This page follows a nanobody (VHH) designed against the polymerase beta nucleotidyltransferase domain-containing protein from a Parcubacteria group bacterium. The structures and the effects described here come from computation, not measurement: they are likely, but nobody has verified them.

Target sequence: MTNPKYLDEIRRVVEKFDPARSNRYFLFGSAARKATFRDIDLGVMGNSQSRKKLSDLRDYFYDSRIPYKVDVVDFDEADSDFREHVIHDESLIWIR
Starting nanobody: QVQLVESGGGSVQAGGSLRLSCAASGNTSDLVFMGWFRQGPGKEREGVASIDVDFDSAYYTDSVKGRFTISQDNAKNTIYLQMNSLKPEDTAMYFCAGLVLVPFTGDFYRVKRYWGRGTQVTVSS

Modelled complex:
Amino acid sequence: MTNPKYLDEIRRVVEKFDPARSNRYFLFGSAARKATFRDIDLGVMGNSQSRKKLSDLRDYFYDSRIPYKVDVVDFDEADSDFREHVIHDESLIWIR
Amino acid sequence: QVQLVESGGGSVQAGGSLRLSCAASGNTSDLVFMGWFRQGPGKEREGVASIDVDFDSAYYTDSVKGRFTISQDNAKNTIYLQMNSLKPEDTAMYFCAGLVLVPFTGDFYRVKRYWGRGTQVTVSS
């Protein structure tokens, strides 16, 4: 299961990056499905404006207290078959 | 609980058009995505188009881009799929899907997916 401490830190980073919530954010991959994992995959979905800021988001995670690598994936630019496969997976964890 | 009801399927000649509808009812307040999947004979179910119902953002698979348009009437909790320039390979059972957020922990949510019963689209050459 996911550790509440690092989940709270993910939320804080997303809040700092995008306080208006102009994008959707979700965890996918092993961190969404398993209690133990190596990497956190964070999907970002919304409008193309967030693409200009994704390097900032990656930097915020690098500088955060999260003890895992956070891979930020832009789903607006992702392969369409991959995107449709992942976003319909019930194992996703959405951040509101 | 969410119920999804599709309509608008049928038979058309290649090059023709059809418009599918899917109405959502029940507890729709946390419904965040709706979309269309299809399953052809002997094939696995595949995604076709999705819409983020709050952002009104549409997503398509490559095989339908430029031919299909997904849209919504948010007041009726209904999505539509306008299918133009239909090809025999578009023949399939089309299923509406909805994703509903379910509380998990803190500000995080899991999802639950709901399916309609499907509506048949048959495109003859």
């Amino acid at each position: 299961m996911t550790n509440p401490k690092y989940l709270d830190e993910i939320r804080r980073v997303v809040e700092k990056f995008d306080p208006a919530r102009s994008n959707r954010y979700f965890l996918f991959g092993s961190a969404a499905r398993k209690a133990t994992f190596r990497d956190i995959d964070l999907g970002v979905m919304g409008n193309s404006q967030s693409r200009k800021k994704l390097s900032d988001l990656r930097d915020y995670f690098y500088d955060s207290r999260i003890p895992y690598k956070v891979d930020v994936v832009d789903f607006d630019e992702a392969d369409s078959d991959f995107r449709e496969h992942v976003i319909h997976d019930e194992s996703l964890i959405w951040i509101r | 609980q969410v119920q999804l009801v599709e309509s608008g399927g049928g038979s058309v000649q290649a090059g023709g058009s059809l418009r599918l509808s899917c109405a959502a009812s029940g507890n729709t307040s946390d419904l965040v995505f709706m979309g269309w999947f299809r399953q052809g004979p002997g094939k696995e179910r595949e995604g076709v188009a999705s819409i983020d119902v709050d952002f009104d953002s549409a997503y398509y698979t490559d095989s339908v881009k430029g031919r299909f348009t997904i849209s919504q009437d948010n007041a009726k909790n209904t999505i539509y799929l306008q299918m133009n320039s239909l090809k025999p390979e578009d023949t399939a059972m089309y299923f509406c899907a909805g994703l509903v957020l379910v509380p998990f922990t803190g500000d995080f949510y899991r999802v639950k997916r709901y399916w309609g019963r499907g509506t048949q689209v048959t495109v003859s050459s």

Numbering runs sequentially along each chain, so it does not follow an antibody scheme. In the starting model, CDR3 lies along the target strand Ile93–Ile95 and the neighboring Arg96. Binder Tyr109 and Asp107 pair backbone to backbone with target Trp94 and Arg96, while Phe108 sits among Leu7, Arg11, Ile93 and Ile95. CDR2 points Asp52 and Asp54 at target Arg24, with Phe55 alongside. CDR1 adds Phe33 against Met45 and Trp94, and a salt bridge from Asp30 to Arg96. This design is the first template. Each round applies its replacements to the current template, which changes only when a round improves on it.

## Round 1: Phe33Gln and Phe108Leu

Phe33Gln changes a CDR1 side chain that rests on target Met45 and Trp94. Phe108Leu trims the CDR3 ring held by Leu7, Arg11, Ile93 and Ile95. Together they are predicted to be damaging, so the template stays. Gln33 makes only light contact with Met45 and Ile87, and Leu108 loses Arg11. A likely reason is that a polar chain and a smaller one cover this greasy surface less well than two aromatic rings.

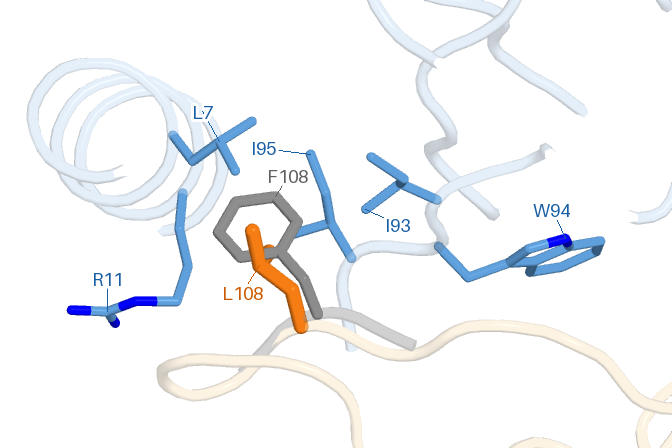
Close-up of Phe108Leu, with the old side chain in gray, the new one in orange, and target Leu7, Arg11, Ile93, Trp94 and Ile95 in blue. The close-ups each come from a single predicted structure, whose polar contacts are dashed; the text goes by what most predictions agree on, which may be fewer bonds.

## Round 2: Leu31Ile, Thr105Gly and Phe108Gly

Leu31 in CDR1 has no steady target contact, and Thr105 in CDR3 only grazes Leu7. Phe108Gly removes the whole ring from its hydrophobic site. The trio is expected to reduce affinity, and the template is kept. Gly105 gains a backbone hydrogen bond to target Asn3, but Gly108 keeps only faint contacts, and the Asp30 salt bridge and Asp107 backbone pairing with Arg96 disappear. Losing the ring probably costs more than the new hydrogen bond returns.

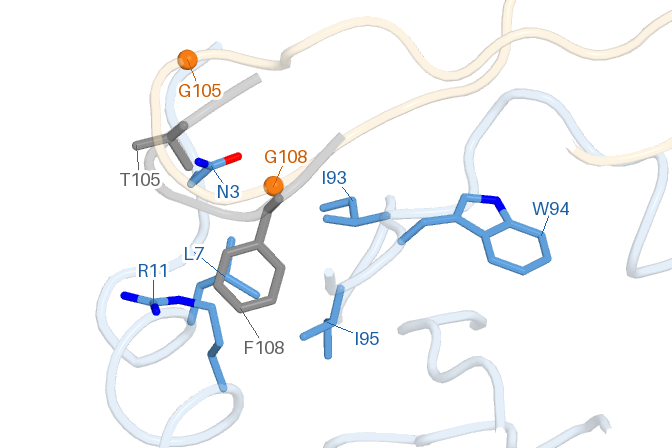
Close-up of Phe108Gly and Thr105Gly near target Asn3, Leu7, Arg11, Ile93, Trp94 and Ile95.

## Round 3: Phe33Tyr and Phe108Ile

Phe33Tyr keeps an aromatic ring near Met45 and Trp94 but adds a hydroxyl. Phe108Ile puts a branched aliphatic chain where Phe108 meets Leu7, Arg11, Ile93 and Ile95. This pair is predicted to be deleterious, leaving the template unchanged. Tyr33 shifts to Met45 and Ile87, while Ile108 retains only Leu7 and Ile95. The smaller side chain at 108 may leave part of the site uncovered, even though Asp54 gains a salt bridge with Arg96.

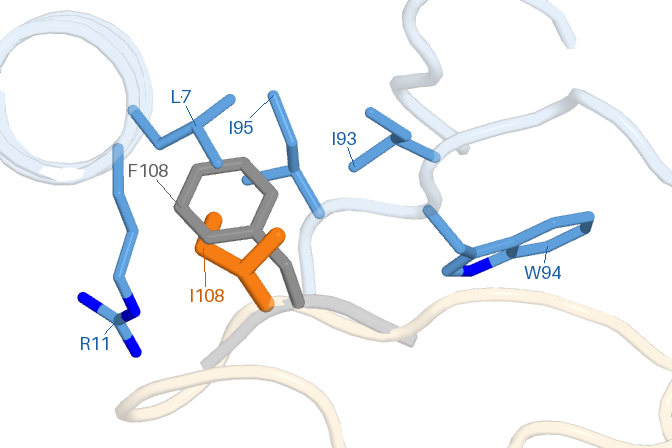
Close-up of Phe108Ile near target Leu7, Arg11, Ile93, Trp94 and Ile95.

## Round 4: Arg110Phe and Val111Gly

Arg110 in CDR3 lies loosely near Ala32 and the Glu90–Ile93 stretch of the target, without a firm partner. Its neighbor Val111 rests on Glu90 and Trp94. Replacing both is predicted to be advantageous, and the double variant becomes the template. Phe110 now lies against Ile93, while Gly111 makes only slight contact. The gain plausibly comes from matching a hydrophobic ring to a hydrophobic residue, though the two replacements were not separated.

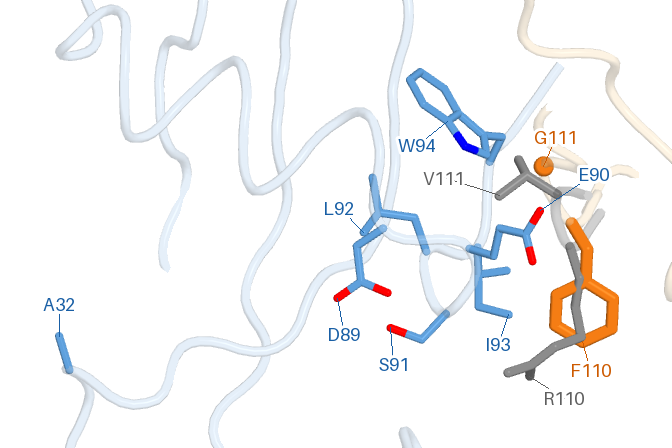
Close-up of Arg110Phe and Val111Gly near target Ala32, Asp89, Glu90, Ser91, Leu92, Ile93 and Trp94.

## Round 5: Asp52Tyr, Leu101Tyr and Asp107Trp

Asp52 forms a salt bridge with target Arg24, Leu101 rests on Trp94 and Arg96, and Asp107 lies against Arg11 while its backbone pairs with Arg96. All three become large aromatics. The combination is predicted to be strongly deleterious, and the template holds. The new rings still touch much the same residues, and Trp107 keeps the backbone pairing. What goes missing is negative charge: two acids vanish from a surface rich in arginine, and the Asp30 salt bridge with Arg96 is lost too.

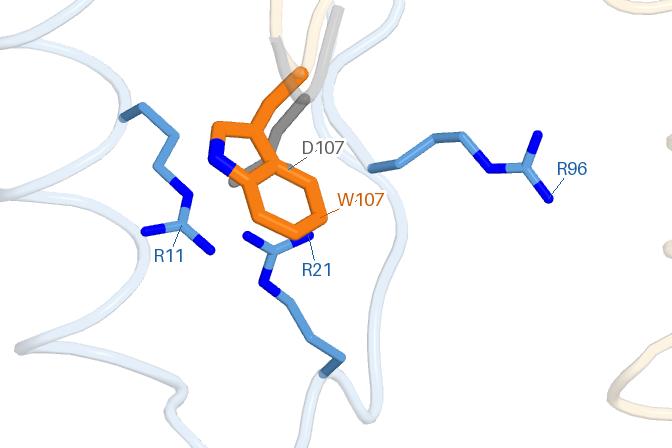
Close-up of Asp107Trp near target Arg11, Arg21 and Arg96.

## Round 6: Phe55Tyr, Leu99Asp and Gly111Asn

Phe55 in CDR2 covers target Ser22, Asn23 and Arg24, Leu99 in CDR3 rests on Trp94, and Gly111 makes only light contact. Making all three positions more polar is expected to reduce affinity, so the template remains. Tyr55 bonds to the backbone of Arg21, Asp99 bonds to His88, and Asn111 bonds to both Leu92 and Trp94. These added hydrogen bonds do not rescue the design, perhaps because Asp99 gives up hydrophobic contact with Trp94.

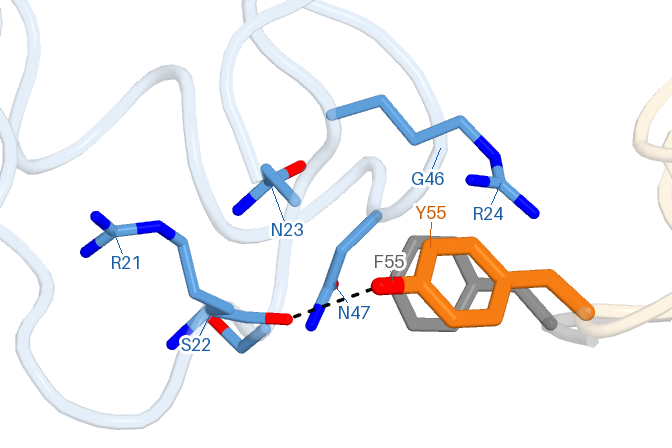
Close-up of Phe55Tyr near target Arg21, Ser22, Asn23, Arg24, Gly46 and Asn47.

## Round 7: Tyr59Leu and Arg113Leu

Tyr59 in CDR2 reaches Met45, Asp76 and Arg83, with hydrogen bonds to Asp76 and the backbone of Gly46. Arg113, at the end of CDR3, lies on His88 and Glu90 and bonds to the backbone of His88. With leucine at both sites, the effect is predicted to be neutral, and the template is retained. Leu59 moves to Arg83 and Glu84, losing the hydrogen bonds, while Leu113 keeps its packing and its own backbone bond to Glu90. That retained contact may help offset the polar losses.

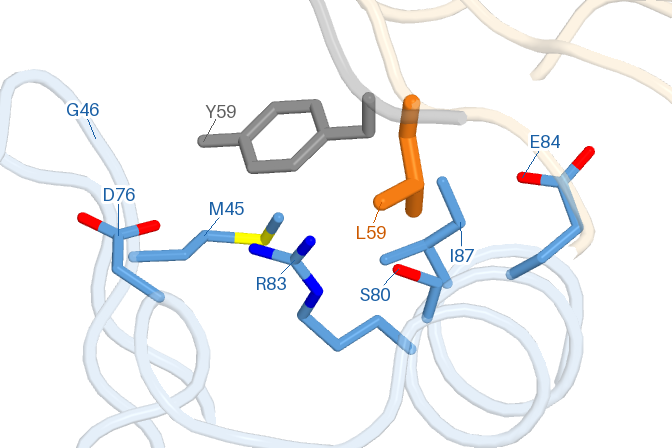
Close-up of Tyr59Leu near target Met45, Gly46, Asp76, Ser80, Arg83, Glu84 and Ile87.

## Round 8: Tyr109Gln and Arg113Asn

Tyr109 pairs through its backbone with target Trp94 and lays its ring on Arg96. Arg113 again starts on His88 and Glu90. This pair is predicted to be tolerated, with no real change, and the template stays in place. Gln109 preserves both contacts, and Asn113 hydrogen-bonds to His88 and Glu90 while keeping the backbone bond to Glu90. The likeliest explanation is that the main local contacts survive, although the Asp30 salt bridge is absent here.

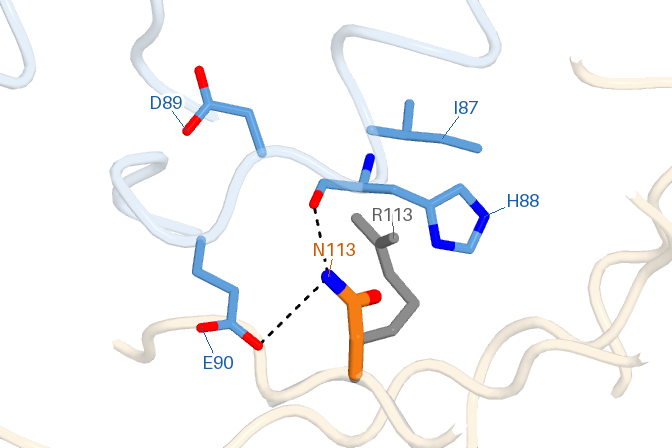
Close-up of Arg113Asn near target Ile87, His88, Asp89 and Glu90.

## Round 9: Asp52Pro, Asp54Gln and Phe55His

Asp52 and Asp54 both form salt bridges with Arg24, and Phe55 covers Ser22, Asn23 and Arg24. This round changes all three neighbors at once. It is predicted to be severely damaging, and the template is unchanged. Pro52 and His55 make only passing contact, and Gln54 has no steady target partner. Removing both acids leaves Arg24 without its charge partners, which is probably a major part of the loss.

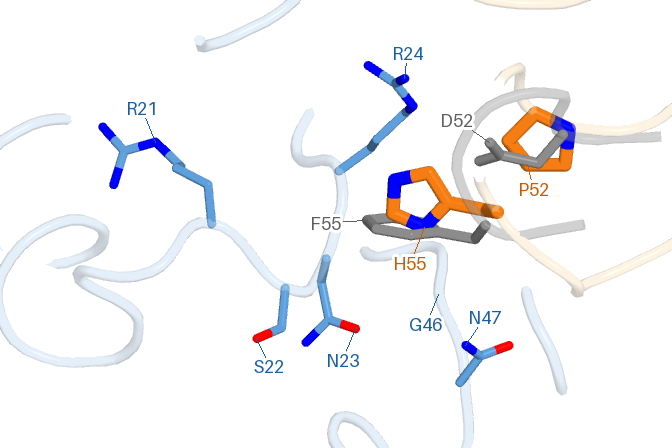
Close-up of Phe55His and Asp52Pro near target Arg21, Ser22, Asn23, Arg24, Gly46 and Asn47.

## Round 10: Phe108Met and Arg113His

Phe108Met exchanges the ring among Leu7, Arg11, Ile93 and Ile95 for a long, flexible chain. Arg113His places a smaller ring beside His88 and Glu90. Relative to the template, the change is expected to leave affinity about the same, so nothing is carried forward. Met108 touches all four of the old partners, and His113 bonds to His88 and Glu90. Methionine is probably long and hydrophobic enough to stand in for phenylalanine here.

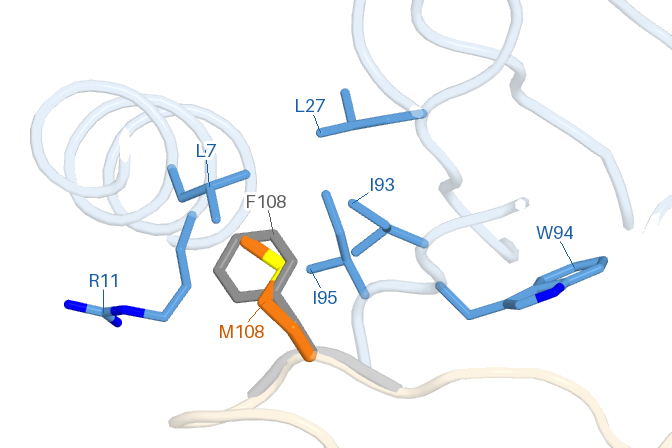
Close-up of Phe108Met near target Leu7, Arg11, Leu27, Ile93, Trp94 and Ile95.

## Round 11: Leu101Ile and Thr105Ile

Leu101 rests on target Trp94 and Arg96, and Thr105 just reaches Leu7. Both become isoleucine. The pair is predicted to be deleterious, and the template continues. Yet Ile101 keeps both partners, Ile105 stays as lightly placed as threonine was, and Leu99 even gains contact with His88. The contacts do not explain this result.

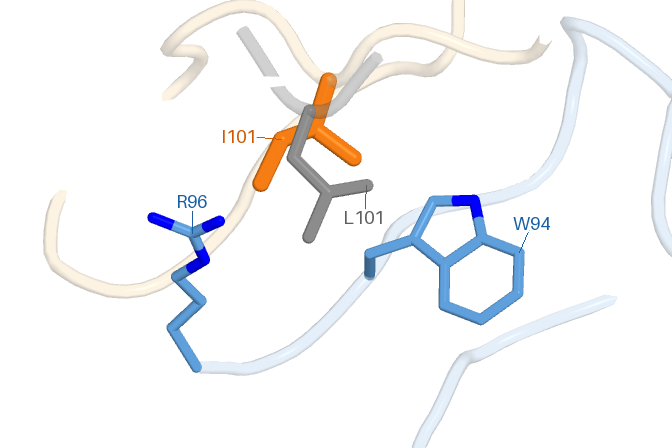
Close-up of Leu101Ile near target Trp94 and Arg96.

## Round 12: Asp52Glu, Phe108Ile and Phe110Lys

Asp52Glu lengthens the acid that pairs with Arg24. Phe108Ile returns to the site among Leu7, Arg11, Ile93 and Ile95, and Phe110Lys replaces the ring on Ile93 with a charged chain. Together they are predicted to be highly damaging, so the template is not replaced. Glu52 keeps its salt bridge, and Lys110 bonds to the backbone of Ser91. However, residues 104, 108 and 110 all lose their contact with Ile93, and this drop in hydrophobic cover is a plausible cause.

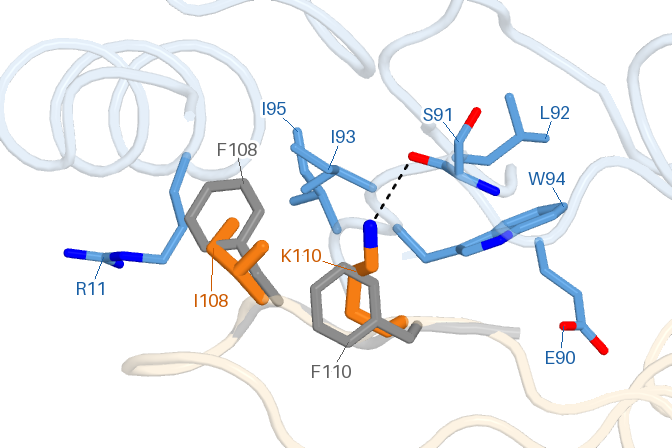
Close-up of Phe108Ile and Phe110Lys near target Arg11, Glu90, Ser91, Leu92, Ile93, Trp94 and Ile95.

## Round 13: Phe108Pro and Arg113Tyr

Phe108Pro puts a small, rigid residue in the hydrophobic site, and Arg113Tyr adds a ring near His88 and Glu90. The outcome is predicted to be strongly deleterious, and the template survives. Pro108 keeps only Leu7 and Ile93. Tyr113 bonds to the backbone of Ile87 but loses Glu90, and the Asp30 salt bridge goes as well. Proline's small size and restricted backbone probably suit this part of CDR3 poorly.

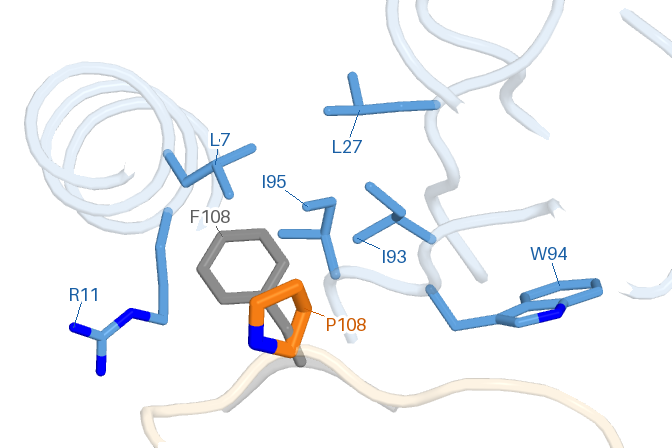
Close-up of Phe108Pro near target Leu7, Arg11, Leu27, Ile93, Trp94 and Ile95.

## Round 14: Asp52Trp, Phe55Thr and Asp107Gln

Asp52 again gives up its salt bridge with Arg24, Phe55 its cover over Ser22, Asn23 and Arg24, and Asp107 its charge beside Arg11. The set is expected to reduce affinity greatly, and the template persists. Trp52 lies on Arg24 and Trp94, and Gln107 bonds to Arg21 while keeping its backbone pairing, but Thr55 has little contact left. Neutral side chains probably cannot replace the acids' attraction to nearby arginines.

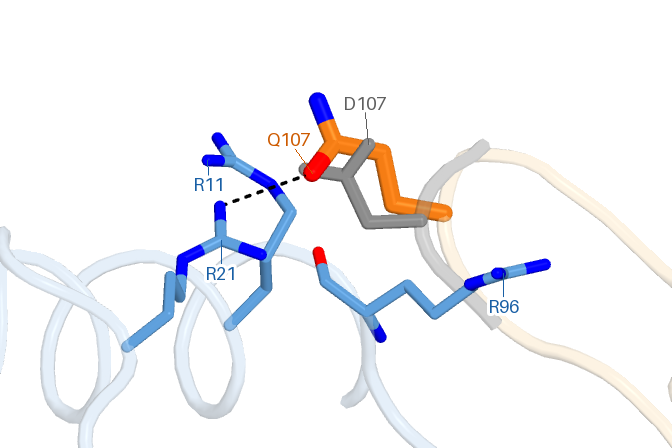
Close-up of Asp107Gln near target Arg11, Arg21 and Arg96.

## Round 15: Val32Ile, Thr105Tyr and Phe110Trp

Val32 in CDR1 touches Arg24, Thr105 only brushes Leu7, and Phe110 rests on Ile93. Each is replaced by a larger side chain. The trio is predicted to be beneficial and becomes the new template. Ile32 now also reaches Trp94, Tyr105 lies against Pro4, Leu7 and Asp8 with a hydrogen bond to Asp8, and Trp110 stays on Ile93. Added hydrophobic and polar contact offers a reasonable explanation, but no single replacement can claim the gain.

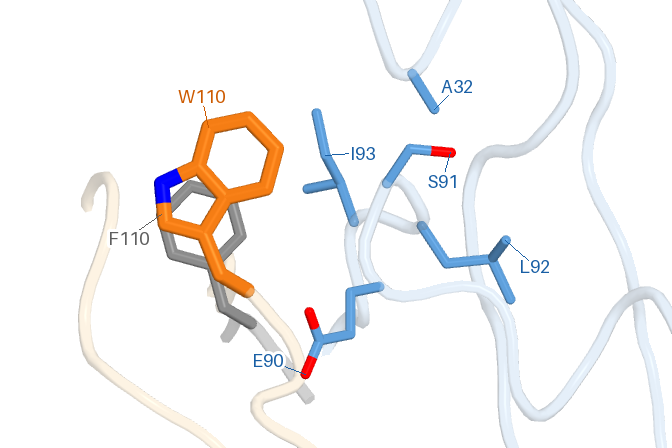
Close-up of Phe110Trp near target Ala32, Glu90, Ser91, Leu92 and Ile93.

## Round 16: Asp30Leu, Ile32Gly and Leu101Val

Asp30 forms a salt bridge with Arg96, Ile32 rests on Arg24 and Trp94, and Leu101 covers Trp94 and Arg96. All three shrink or lose charge. They are predicted to be damaging together, and the template stands. Leu30 and Gly32 have no steady target contact, and Val101 keeps only Arg96. New salt bridges from Asp54 to Arg96 and Asp107 to Arg21 do not compensate, perhaps because so much cover over Trp94 is gone.

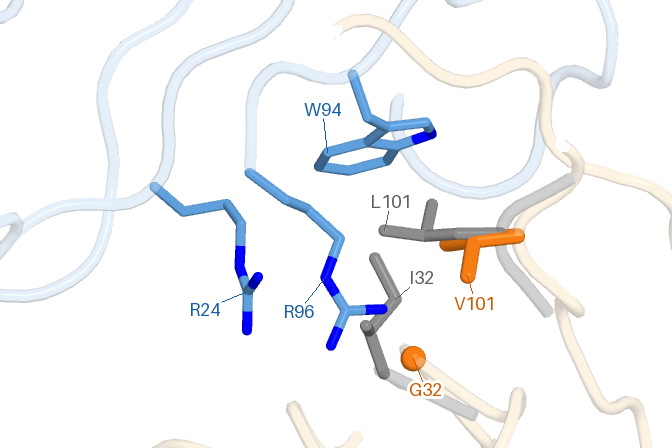
Close-up of Leu101Val and Ile32Gly near target Arg24, Trp94 and Arg96.

## Round 17: Leu31Ile and Arg113Trp

Leu31 still lacks a steady partner, while Arg113 lies on His88 and Glu90 and bonds to the backbone of His88. The pair is expected to enhance affinity, and it is carried forward as the template. Ile31 remains without steady contact. Trp113 covers His88 and Glu90, bonds to the backbone of Ile87 and keeps its own backbone bond to Glu90. Its broad aromatic surface may suit this patch, and Asp54 and Asp107 also gain salt bridges with Arg96 and Arg21.

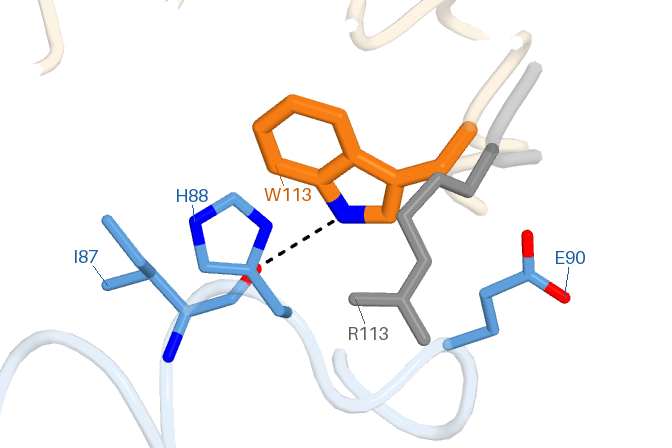
Close-up of Arg113Trp near target Ile87, His88 and Glu90.

## Round 18: Ile32Val and Trp113Arg

Ile32Val shortens the chain on Arg24 and Trp94, and Trp113Arg restores the earlier residue beside His88 and Glu90. The double reversion is predicted to be deleterious, so the template is kept. Val32 loses Trp94, and Arg113 returns to the backbone of His88. The salt bridges of Asp54 with Arg96 and Asp107 with Arg21 also vanish. Less hydrophobic surface at both sites is a likely contributor, though their shares cannot be separated.

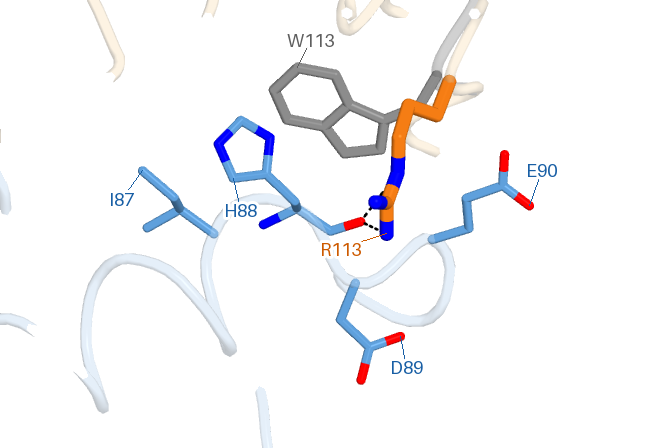
Close-up of Trp113Arg near target Ile87, His88, Asp89 and Glu90.

## The resulting design

The best design is the one from round 17, predicted to be far better than the start. It carries Ile31, Ile32, Tyr105, Trp110, Gly111 and Trp113.

Final nanobody: QVQLVESGGGSVQAGGSLRLSCAASGNTSDIIFMGWFRQGPGKEREGVASIDVDFDSAYYTDSVKGRFTISQDNAKNTIYLQMNSLKPEDTAMYFCAGLVLVPFYGDFYWGKWYWGRGTQVTVSS

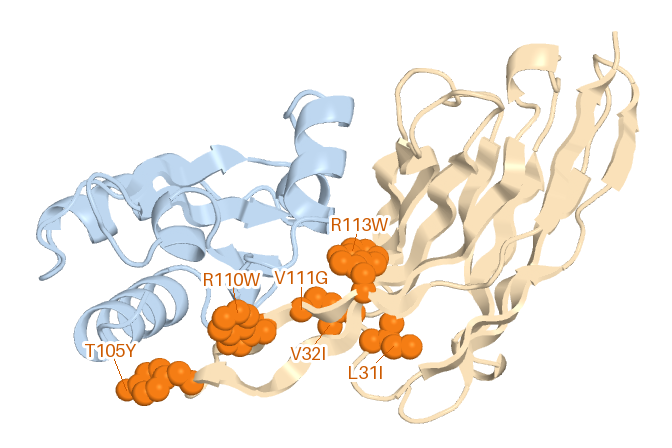
The whole final complex, with the target in pale blue, the binder in pale orange, and the side chains that differ from the start as orange spheres.

## What this target wants from a binder

The predictions favor acids facing the target's arginines. Asp52 and Asp54 serve Arg24, and every round that replaces Asp52 is strongly damaging, even with glutamate, though always alongside other changes. Asp107 is best kept near Arg11 and Arg21. Asp30 pairs with Arg96, but a neutral round without that salt bridge suggests it is not decisive alone.

Position 108 needs a long hydrophobic side chain for Leu7, Arg11, Ile93 and Ile95: phenylalanine serves, methionine is tolerated in its pair, and the rounds with leucine, isoleucine, glycine or proline all fare worse. The predictions also favor keeping Phe33, Phe55 and Leu101, and an aromatic at 110 over lysine. Tyrosine at 105 and isoleucine at 32 appear in the improved designs, but their separate shares are unknown. Position 113 is forgiving, with tryptophan the most promising choice.

What to avoid is stripping acids from the arginine-facing loops, shrinking the hydrophobic side chains over Ile93 and Trp94, or counting on new hydrogen bonds to repay either loss.